Fitting a minibinder to the helices of FliJ

The helical surface of flagellar FliJ from a Planctomycetaceae bacterium poses a problem of mixed chemistry. Leucines and valines lie close to charged and polar side chains, so a binder has to cover oily patches without stranding groups that need water or a partner.

The target sequence is: MKRDRFDLLHGLRKSRLDACRLQLASVDHCADVLETQARELVHAVDSALAQHRQAVSAGGVDVGSVVECRRRRHELQGGLGMLSRRRTLVNEVAGLARANLREALRQVEVLEKLVEKASG

The starting minibinder, 86 residues long, is: MTKEEKKEIVKDFKKLAKKVEKAEKNNEDIDDIVKEYVKLAKKHYKFLPPGLKPTADYLKDMLNSGEKVSYAELLAASLHMILKFS

Backbone model:
Amino acid sequence: MKRDRFDLLHGLRKSRLDACRLQLASVDHCADVLETQARELVHAVDSALAQHRQAVSAGGVDVGSVVECRRRRHELQGGLGMLSRRRTLVNEVAGLARANLREALRQVEVLEKLVEKASG
Amino acid sequence: MTKEEKKEIVKDFKKLAKKVEKAEKNNEDIDDIVKEYVKLAKKHYKFLPPGLKPTADYLKDMLNSGEKVSYAELLAASLHMILKFS
């Protein structure tokens, strides 16, 4: 009975540990994808700004070109905002997952020590 | 999976994450919130990416065995769902 309860609890804590490791791997992958997307969006913003400078500097204001650059800038700023919120979320999940991983490791170690003492 | 279905999942887990944060602030038991997480995860299980399935499985096992889930565990699980379906 006491051994069966230890085996159940040990299995649960090992499953928790495995879940925490996989959660971290998933979040780290999300972080890599978001970093790539952020670089691409920054490049798109830089390109849109250069396009706007050229449209204004070309010796006359092309109203259609200026309106389209403004629309695209608004669209790109929305994308940057969404990426910023997702990066904040990734950082929060990663922080929690790392703390949970440390606790899961500690719980497994404590339980394994208790089993060692009980068998002695 | 449709964009509307993803938005519903995100909305559900945002609400759940807020419940966990409130319960932590008030030092309240979260067993009912764990049950809610497990129910939602079961409902959407076939759509869960592999990175989410181990967490859903272990929280179900914790609930079924009567073991307590920490605030940090449930919050991390809820926010991870939001992240993957956003």
């Amino acid at each position: 009975m006491k051994r069966d309860r230890f085996d159940l609890l040990h299995g649960l804590r090992k499953s928790r540990l495995d879940a925490c490791r996989l959660q971290l791997a998933s979040v780290d992958h999300c972080a890599d994808v978001l970093e790539t997307q952020a670089r691409e969006l920054v490049h798109a913003v830089d390109s849109a700004l250069a396009q706007h400078r050229q449209a204004v500097s070309a010796g006359g204001v092309d109203v259609g070109s200026v309106v389209e650059c403004r629309r695209r800038r608004h669209e790109l700023q929305g994308g940057l905002g969404m990426l910023s919120r997702r990066r904040t979320l990734v950082n929060e999940v990663a922080g929690l997952a790392r703390a949970n991983l440390r606790e899961a490791l500690r719980q497994v170690e404590v339980l394994e020590k208790l089993v060692e003492k009980a068998s002695g | 999976m449709t964009k509307e279905e993803k938005k519903e999942i995100v909305k559900d887990f945002k609400k759940l994450a807020k419940k966990v944060e409130k319960a932590e602030k008030n030092n309240e038991d979260i067993d009912d919130i764990v049950k809610e997480y497990v129910k939602l995860a079961k409902k959407h299980y076939k759509f869960l990416p592999p990175g989410l399935k181990p967490t859903a499985d272990y929280l179900k096992d914790m609930l079924n065995s009567g073991e307590k889930v920490s605030y940090a565990e449930l919050l991390a699980a809820s926010l991870h769902m939001i992240l993957k379906f956003s």

All structures and binding effects here are computed estimates that only experiment could confirm.

The binder meets FliJ mainly through two helices. Its helix 3 lies along target L12, S15, R16, A19 and L22, while its helix 4 touches target R16, Q23, S26 and C30 and the stretch from R86 to N100. Every edit is to the binder, and each mutant is made from and compared with the incumbent, the best design so far.

Does the set G51→S, P54→W, A76→F and H80→Y weaken or strengthen the binder's grip? It greatly weakens the predicted grip. In the incumbent, P54 rests on target A19 and L22, A76 on L96, and H80 hydrogen-bonds to S26, which G51 only grazes. The mutant has no reliable placement on FliJ. Larger rings may crowd a close fit, but no single edit can be blamed.

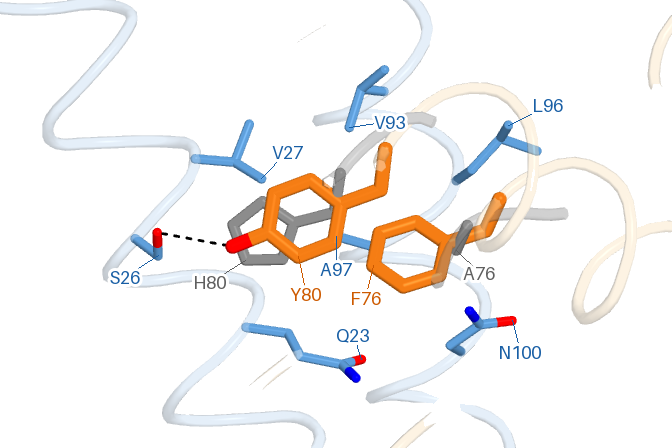
Binder edits A76→F and H80→Y near target Q23, S26 and L96, with old side chains gray, new ones orange and target residues blue. In every panel, a dashed line is a polar contact in that particular model; the text goes by what most predictions agree on, which may be fewer bonds.

Does D61→E make this a weaker binder? No, it is predicted to be a far stronger one. Aspartate on helix 3 scarcely reaches target L12, whereas glutamate, one methylene longer, lies against it and hydrogen-bonds to target S15. Binder S65 also gains contact with target L12, and binder H80 with target V27. Since the charge is unchanged, extra reach probably helps seat the helix. This mutant becomes the incumbent.

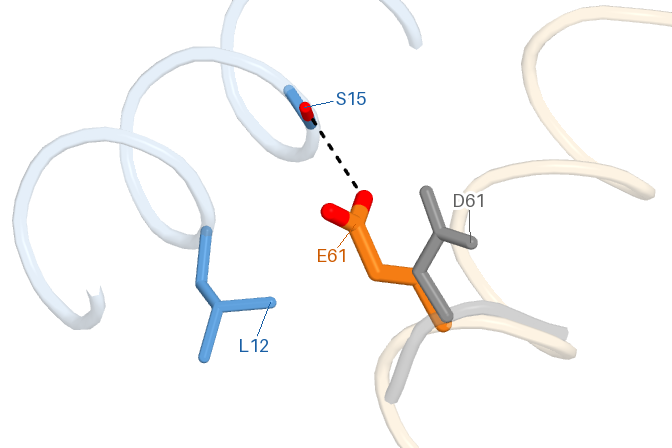
Binder edit D61→E beside target L12 and S15.

Is the mutant with Y58→Q, M62→W, L83→D and K84→L worse at binding than the incumbent? Yes, far worse in the prediction, with no dependable bound structure. The original residues all touch the target: Y58 at R16 and A19, M62 at L12, L83 at C30, L89 and V90, and K84 at C30. Burying aspartate among nonpolar side chains is a plausible cost, though the other edits may contribute.

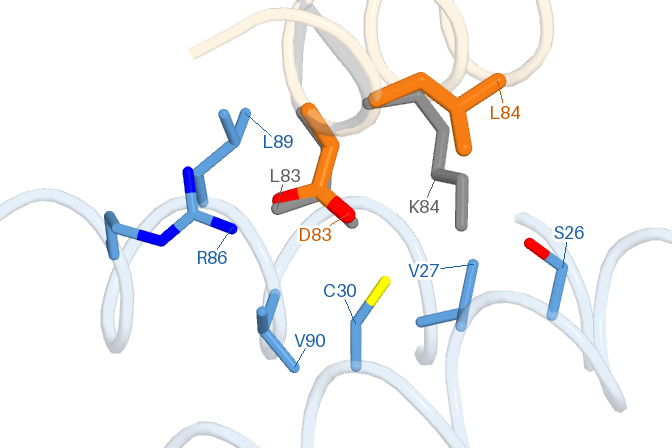
Binder edits L83→D and K84→L, laid onto the earlier pose, near target C30, L89 and V90.

Does G51→E loosen or tighten the hold on FliJ? It loosens the modelled hold sharply. Glycine only brushes target Q23 and S26, and glutamate makes fuller contact with S26. However, binder H80 loses target V27, and binder I82 loses target L89. In this setting, a local gain on helix 3 seems to come at the expense of helix 4.

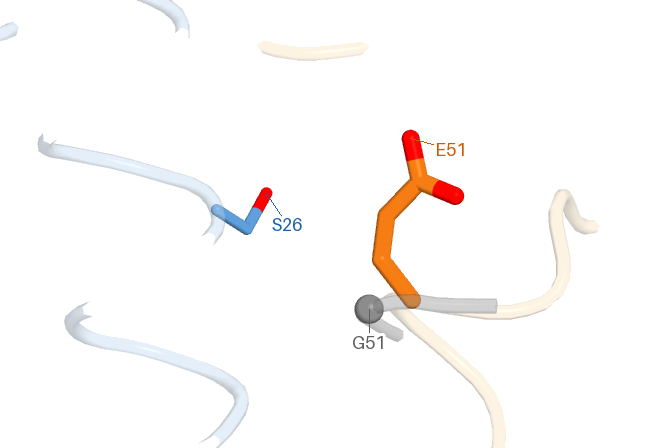
Binder edit G51→E beside target S26.

Do E21→K, P54→I, T55→K and S65→Y make a weaker binder? No, predicted binding is about the same. K21 turns a like-charge approach to target E92 into a salt bridge, and Y65 reaches target L8 as well as L12. I54 keeps proline's contacts, while K55 remains peripheral. Against that, binder E61 loses its bond to target S15, and binder M62 leaves target L12. Gains and losses may cancel, and none of the edits is kept.

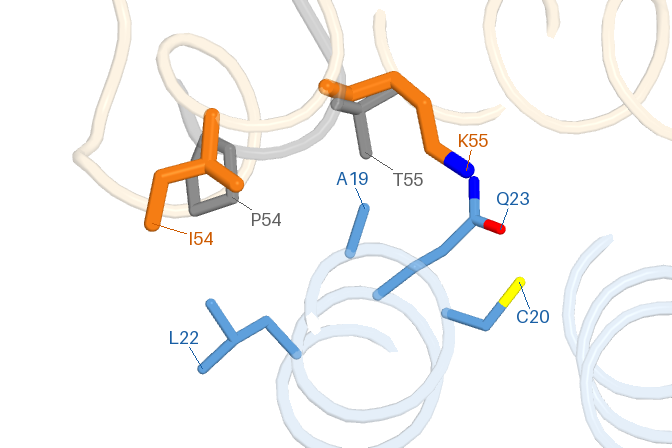
Binder edits P54→I and T55→K near target A19, C20, L22 and Q23.

Does the mutant with P54→K, A72→P, A76→L and L79→K bind worse than the incumbent? Yes, it is expected to bind far worse. K54 adds contact with target D18, P72 keeps the backbone hydrogen bond to target N100, and L76 touches more surface but loses alanine's backbone bond to target Q23. K79 gives up target L89 and V93 while forming a salt bridge with E92. Lost nonpolar cover may outweigh the new ion pair, although these edits cannot be separated.

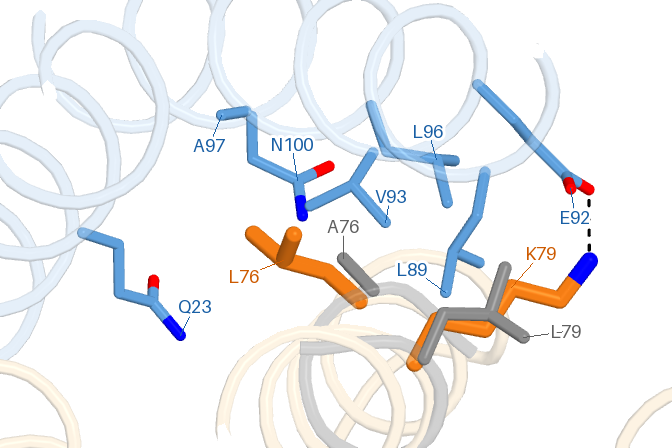
Binder edits A76→L and L79→K near target Q23, L89, E92, V93 and L96.

Is the grip weakened or strengthened by E73→L? The computed grip is much weakened. Glutamate lies along target R16 and pairs with its positive charge. Leucine cannot form that salt bridge, and the binder adopts a different pose, with L73 against target R86. The ion pair probably helps set where the binder sits.

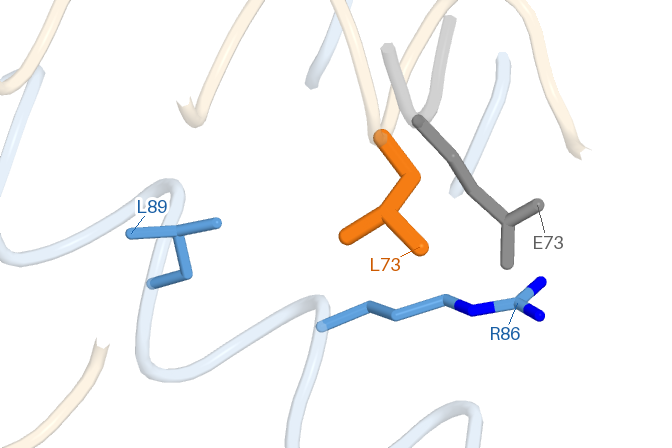
Binder edit E73→L near target R86 and L89, with the old binder laid onto the new pose.

Does P54→K make the design a weaker binder? Yes, a far weaker one by prediction. Proline offers a compact nonpolar surface to target A19 and L22, and with lysine as the sole edit no convincing complex emerges. A long, charged side chain may be hard to accommodate in this version of the binder, but there are no new contacts to show why.

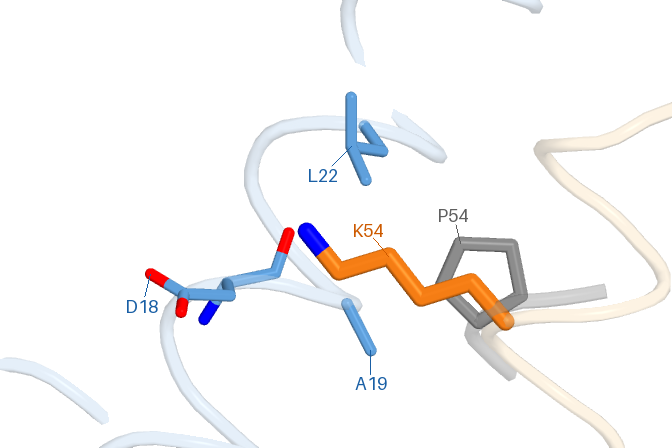
Binder edit P54→K, laid onto the earlier pose, beside target D18, A19 and L22.

Is the E73→K mutant worse at binding than the incumbent? Yes, it is modelled as far worse, and its position on FliJ is uncertain. The edit replaces the salt-bridge partner of target R16 with a charge that would repel it. Together with the leucine result, this suggests that binder position 73 needs a negative charge.

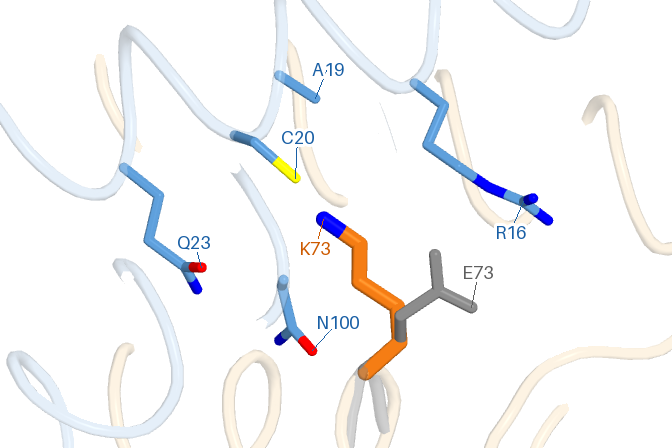
Binder edit E73→K, laid onto the earlier pose, near target R16, C20 and Q23.

Does K84→E weaken or strengthen the hold on the target? Neither, the predicted hold is essentially unchanged. Lysine leans on target C30, whereas glutamate hydrogen-bonds to target S26, and binder M62 loses contact with target L12. This position apparently tolerates either charge, perhaps because neither contact is an ion pair. The incumbent keeps K84.

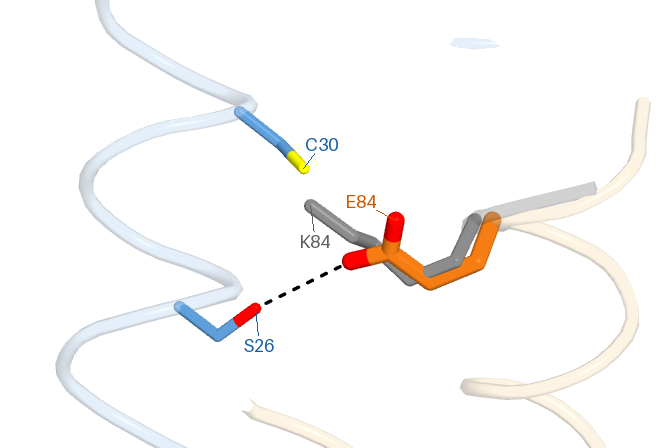
Binder edit K84→E beside target S26 and C30.

Does E67→S leave a weaker binder? Yes, computed binding is much weaker. The glutamate, in the loop between helices 3 and 4, rests on target L12, while the shorter serine finds no lasting contact. The pose shifts: binder M62 and S65 also lose target L12, and binder Y58 loses target A19. The loop residue may therefore help hold helix 3 in place.

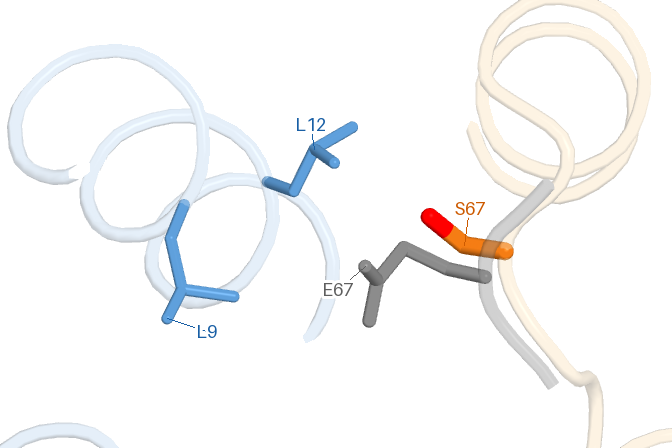
Binder edit E67→S beside target L9 and L12.

Is the mutant with E73→L, L79→R, H80→L and K84→N a poorer binder than the incumbent? Yes, far poorer in the model. R79 pairs with target E92 while still touching L89 and V93, and L80 extends to target V93 but loses histidine's hydrogen bond to S26. N84 lets go of target C30, and L73 forfeits the salt bridge to target R16. E73→L is costly by itself and could explain much of this, though the others' shares are unknown.

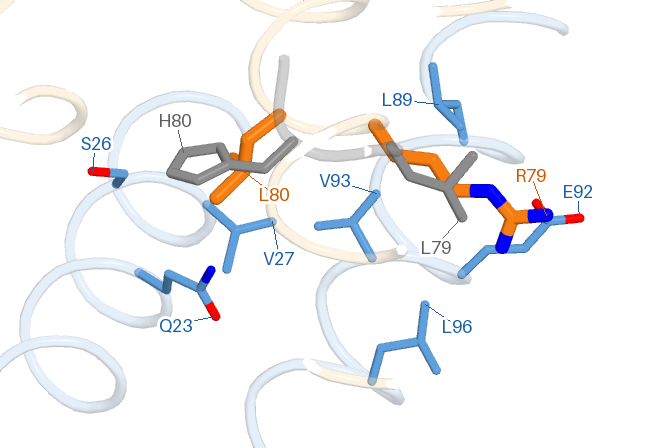
Binder edits H80→L and L79→R near target S26, V27, L89, E92 and V93.

Do E61→D, E67→Q, L75→R and I82→R loosen or tighten the grip? They loosen it, according to the prediction. Both arginines keep the old contacts, R75 with target L96 and R82 with target L89, and R75 adds a salt bridge to target E92. But D61 and Q67 only skim target L12, and the hydrogen bond to target S15 disappears. The single edits at binder positions 61 and 67 suggest that the loss arises at this end.

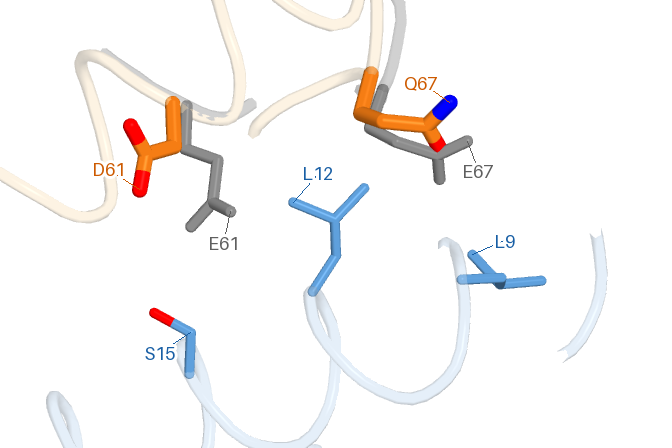
Binder edits E67→Q and E61→D near target L9, L12 and S15.

Does L83→I make this a weaker binder? Yes, it is predicted to be far weaker. Isoleucine keeps target L89 and V90 and adds V93, but loses C30 and the backbone hydrogen bond to target R86. Farther away, binder E61 and S65 lose their respective links to target S15 and L12. The side chains are isomers, so shape is the likely cause: branching nearer the backbone may change how helix 4 settles.

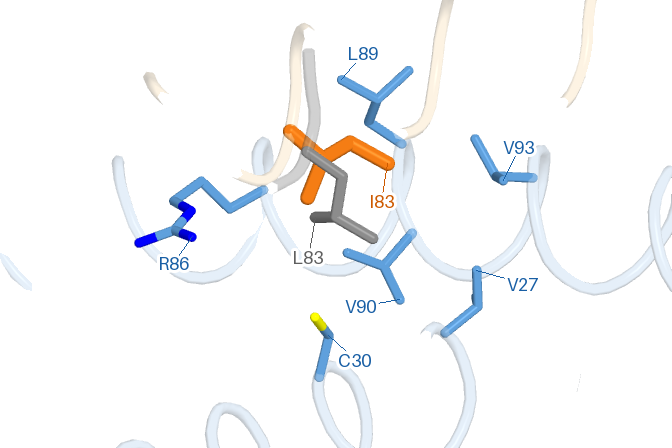
Binder edit L83→I among target C30, R86, L89, V90 and V93.

Is the mutant with G51→E, P54→K, A72→Y and L75→K worse at binding than the incumbent? No, its predicted binding is better. Where glycine hardly touched, E51 lies against target L22 and hydrogen-bonds to S26. K54 retains target A19 and L22, adds D18 and hydrogen-bonds to S15. Y72 keeps the backbone bond to target N100 and adds cover over L96 and A99. K75 still touches target L96 and gains a salt bridge to E92, a double role that suits lysine's nonpolar stem and charged tip. Binder I82 loses target L89.

G51→E and P54→K each fare very badly alone, so their effects depend on their company. They sit about a helical turn apart and may offset each other's charge, or the helix 4 edits may compensate for them. No edit can take sole credit, and all four pass into the new incumbent.

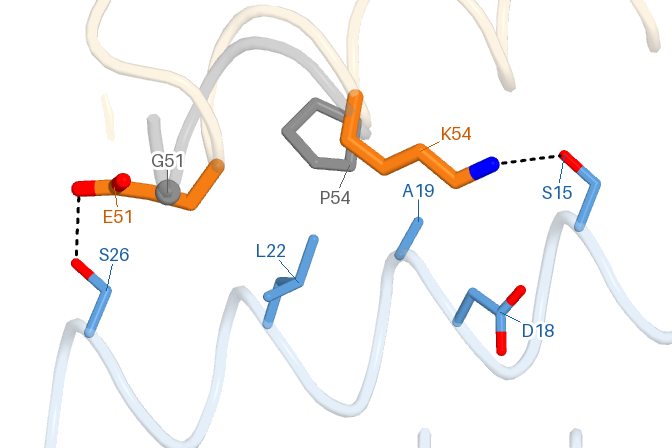
Binder edits P54→K and G51→E near target S15, D18, A19, L22 and S26.

Do E61→D, K75→E, A77→I and L83→Q weaken or strengthen the grip? They greatly weaken the expected grip, leaving no trustworthy pose. D61 shortens a partner of target S15, E75 would face the like charge of target E92, and I77 adds bulk where alanine grazes target Q23. Q83 puts a polar amide where leucine meets target V27, C30, L89 and V90. Any of these could contribute, and the incumbent stays.

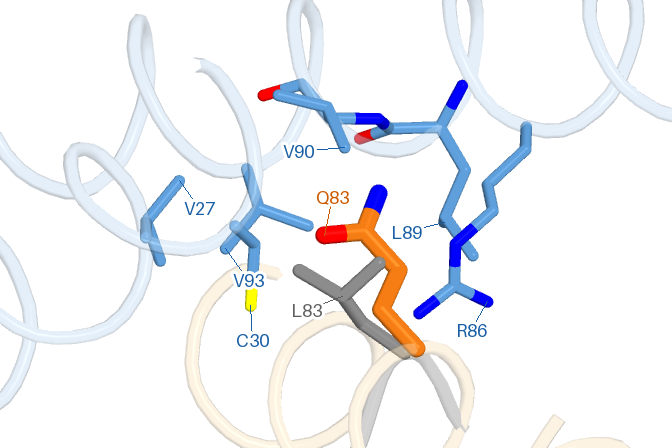
Binder edit L83→Q, laid onto the earlier pose, among target V27, C30, R86, L89 and V90.

The best design overall carries G51→E, P54→K, D61→E, A72→Y and L75→K. It has a confidently modelled interface and is predicted to bind far better than the start.

Its sequence is: MTKEEKKEIVKDFKKLAKKVEKAEKNNEDIDDIVKEYVKLAKKHYKFLPPELKKTADYLKEMLNSGEKVSYYELKAASLHMILKFS

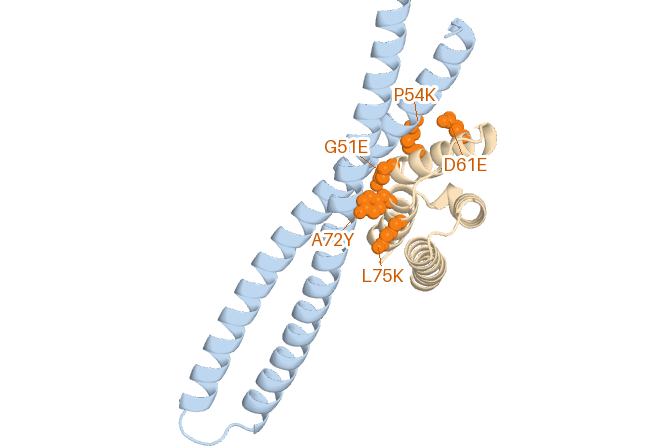
The whole final complex, with the target pale blue, the binder pale orange and side chains that differ from the start as orange spheres.

What, then, does FliJ want from a binder? The predictions favor glutamate at binder position 73 to pair with target R16, and leucine at 83 to fit among target C30, L89 and V90. They also favor glutamates at 61 and 67, long enough to reach the target's L12 and S15 region. Single edits support all four choices. Evidence from grouped edits is less direct, but favors binder L79 over target L89 and V93, H80 bonded to target S26, Y72 over target L96, and K75 beside target E92. Binder E51 and K54 are favored only as a set with Y72 and K75.

The predictions argue against removing or reversing the charge at binder position 73, shortening 61 or 67, and replacing L83, even with isoleucine. Bulk at 76 and positive charge at 79 are suspect, though never tested alone, while 84 accepts either charge. Added contacts look worthwhile only when the anchors on both helices stay in place.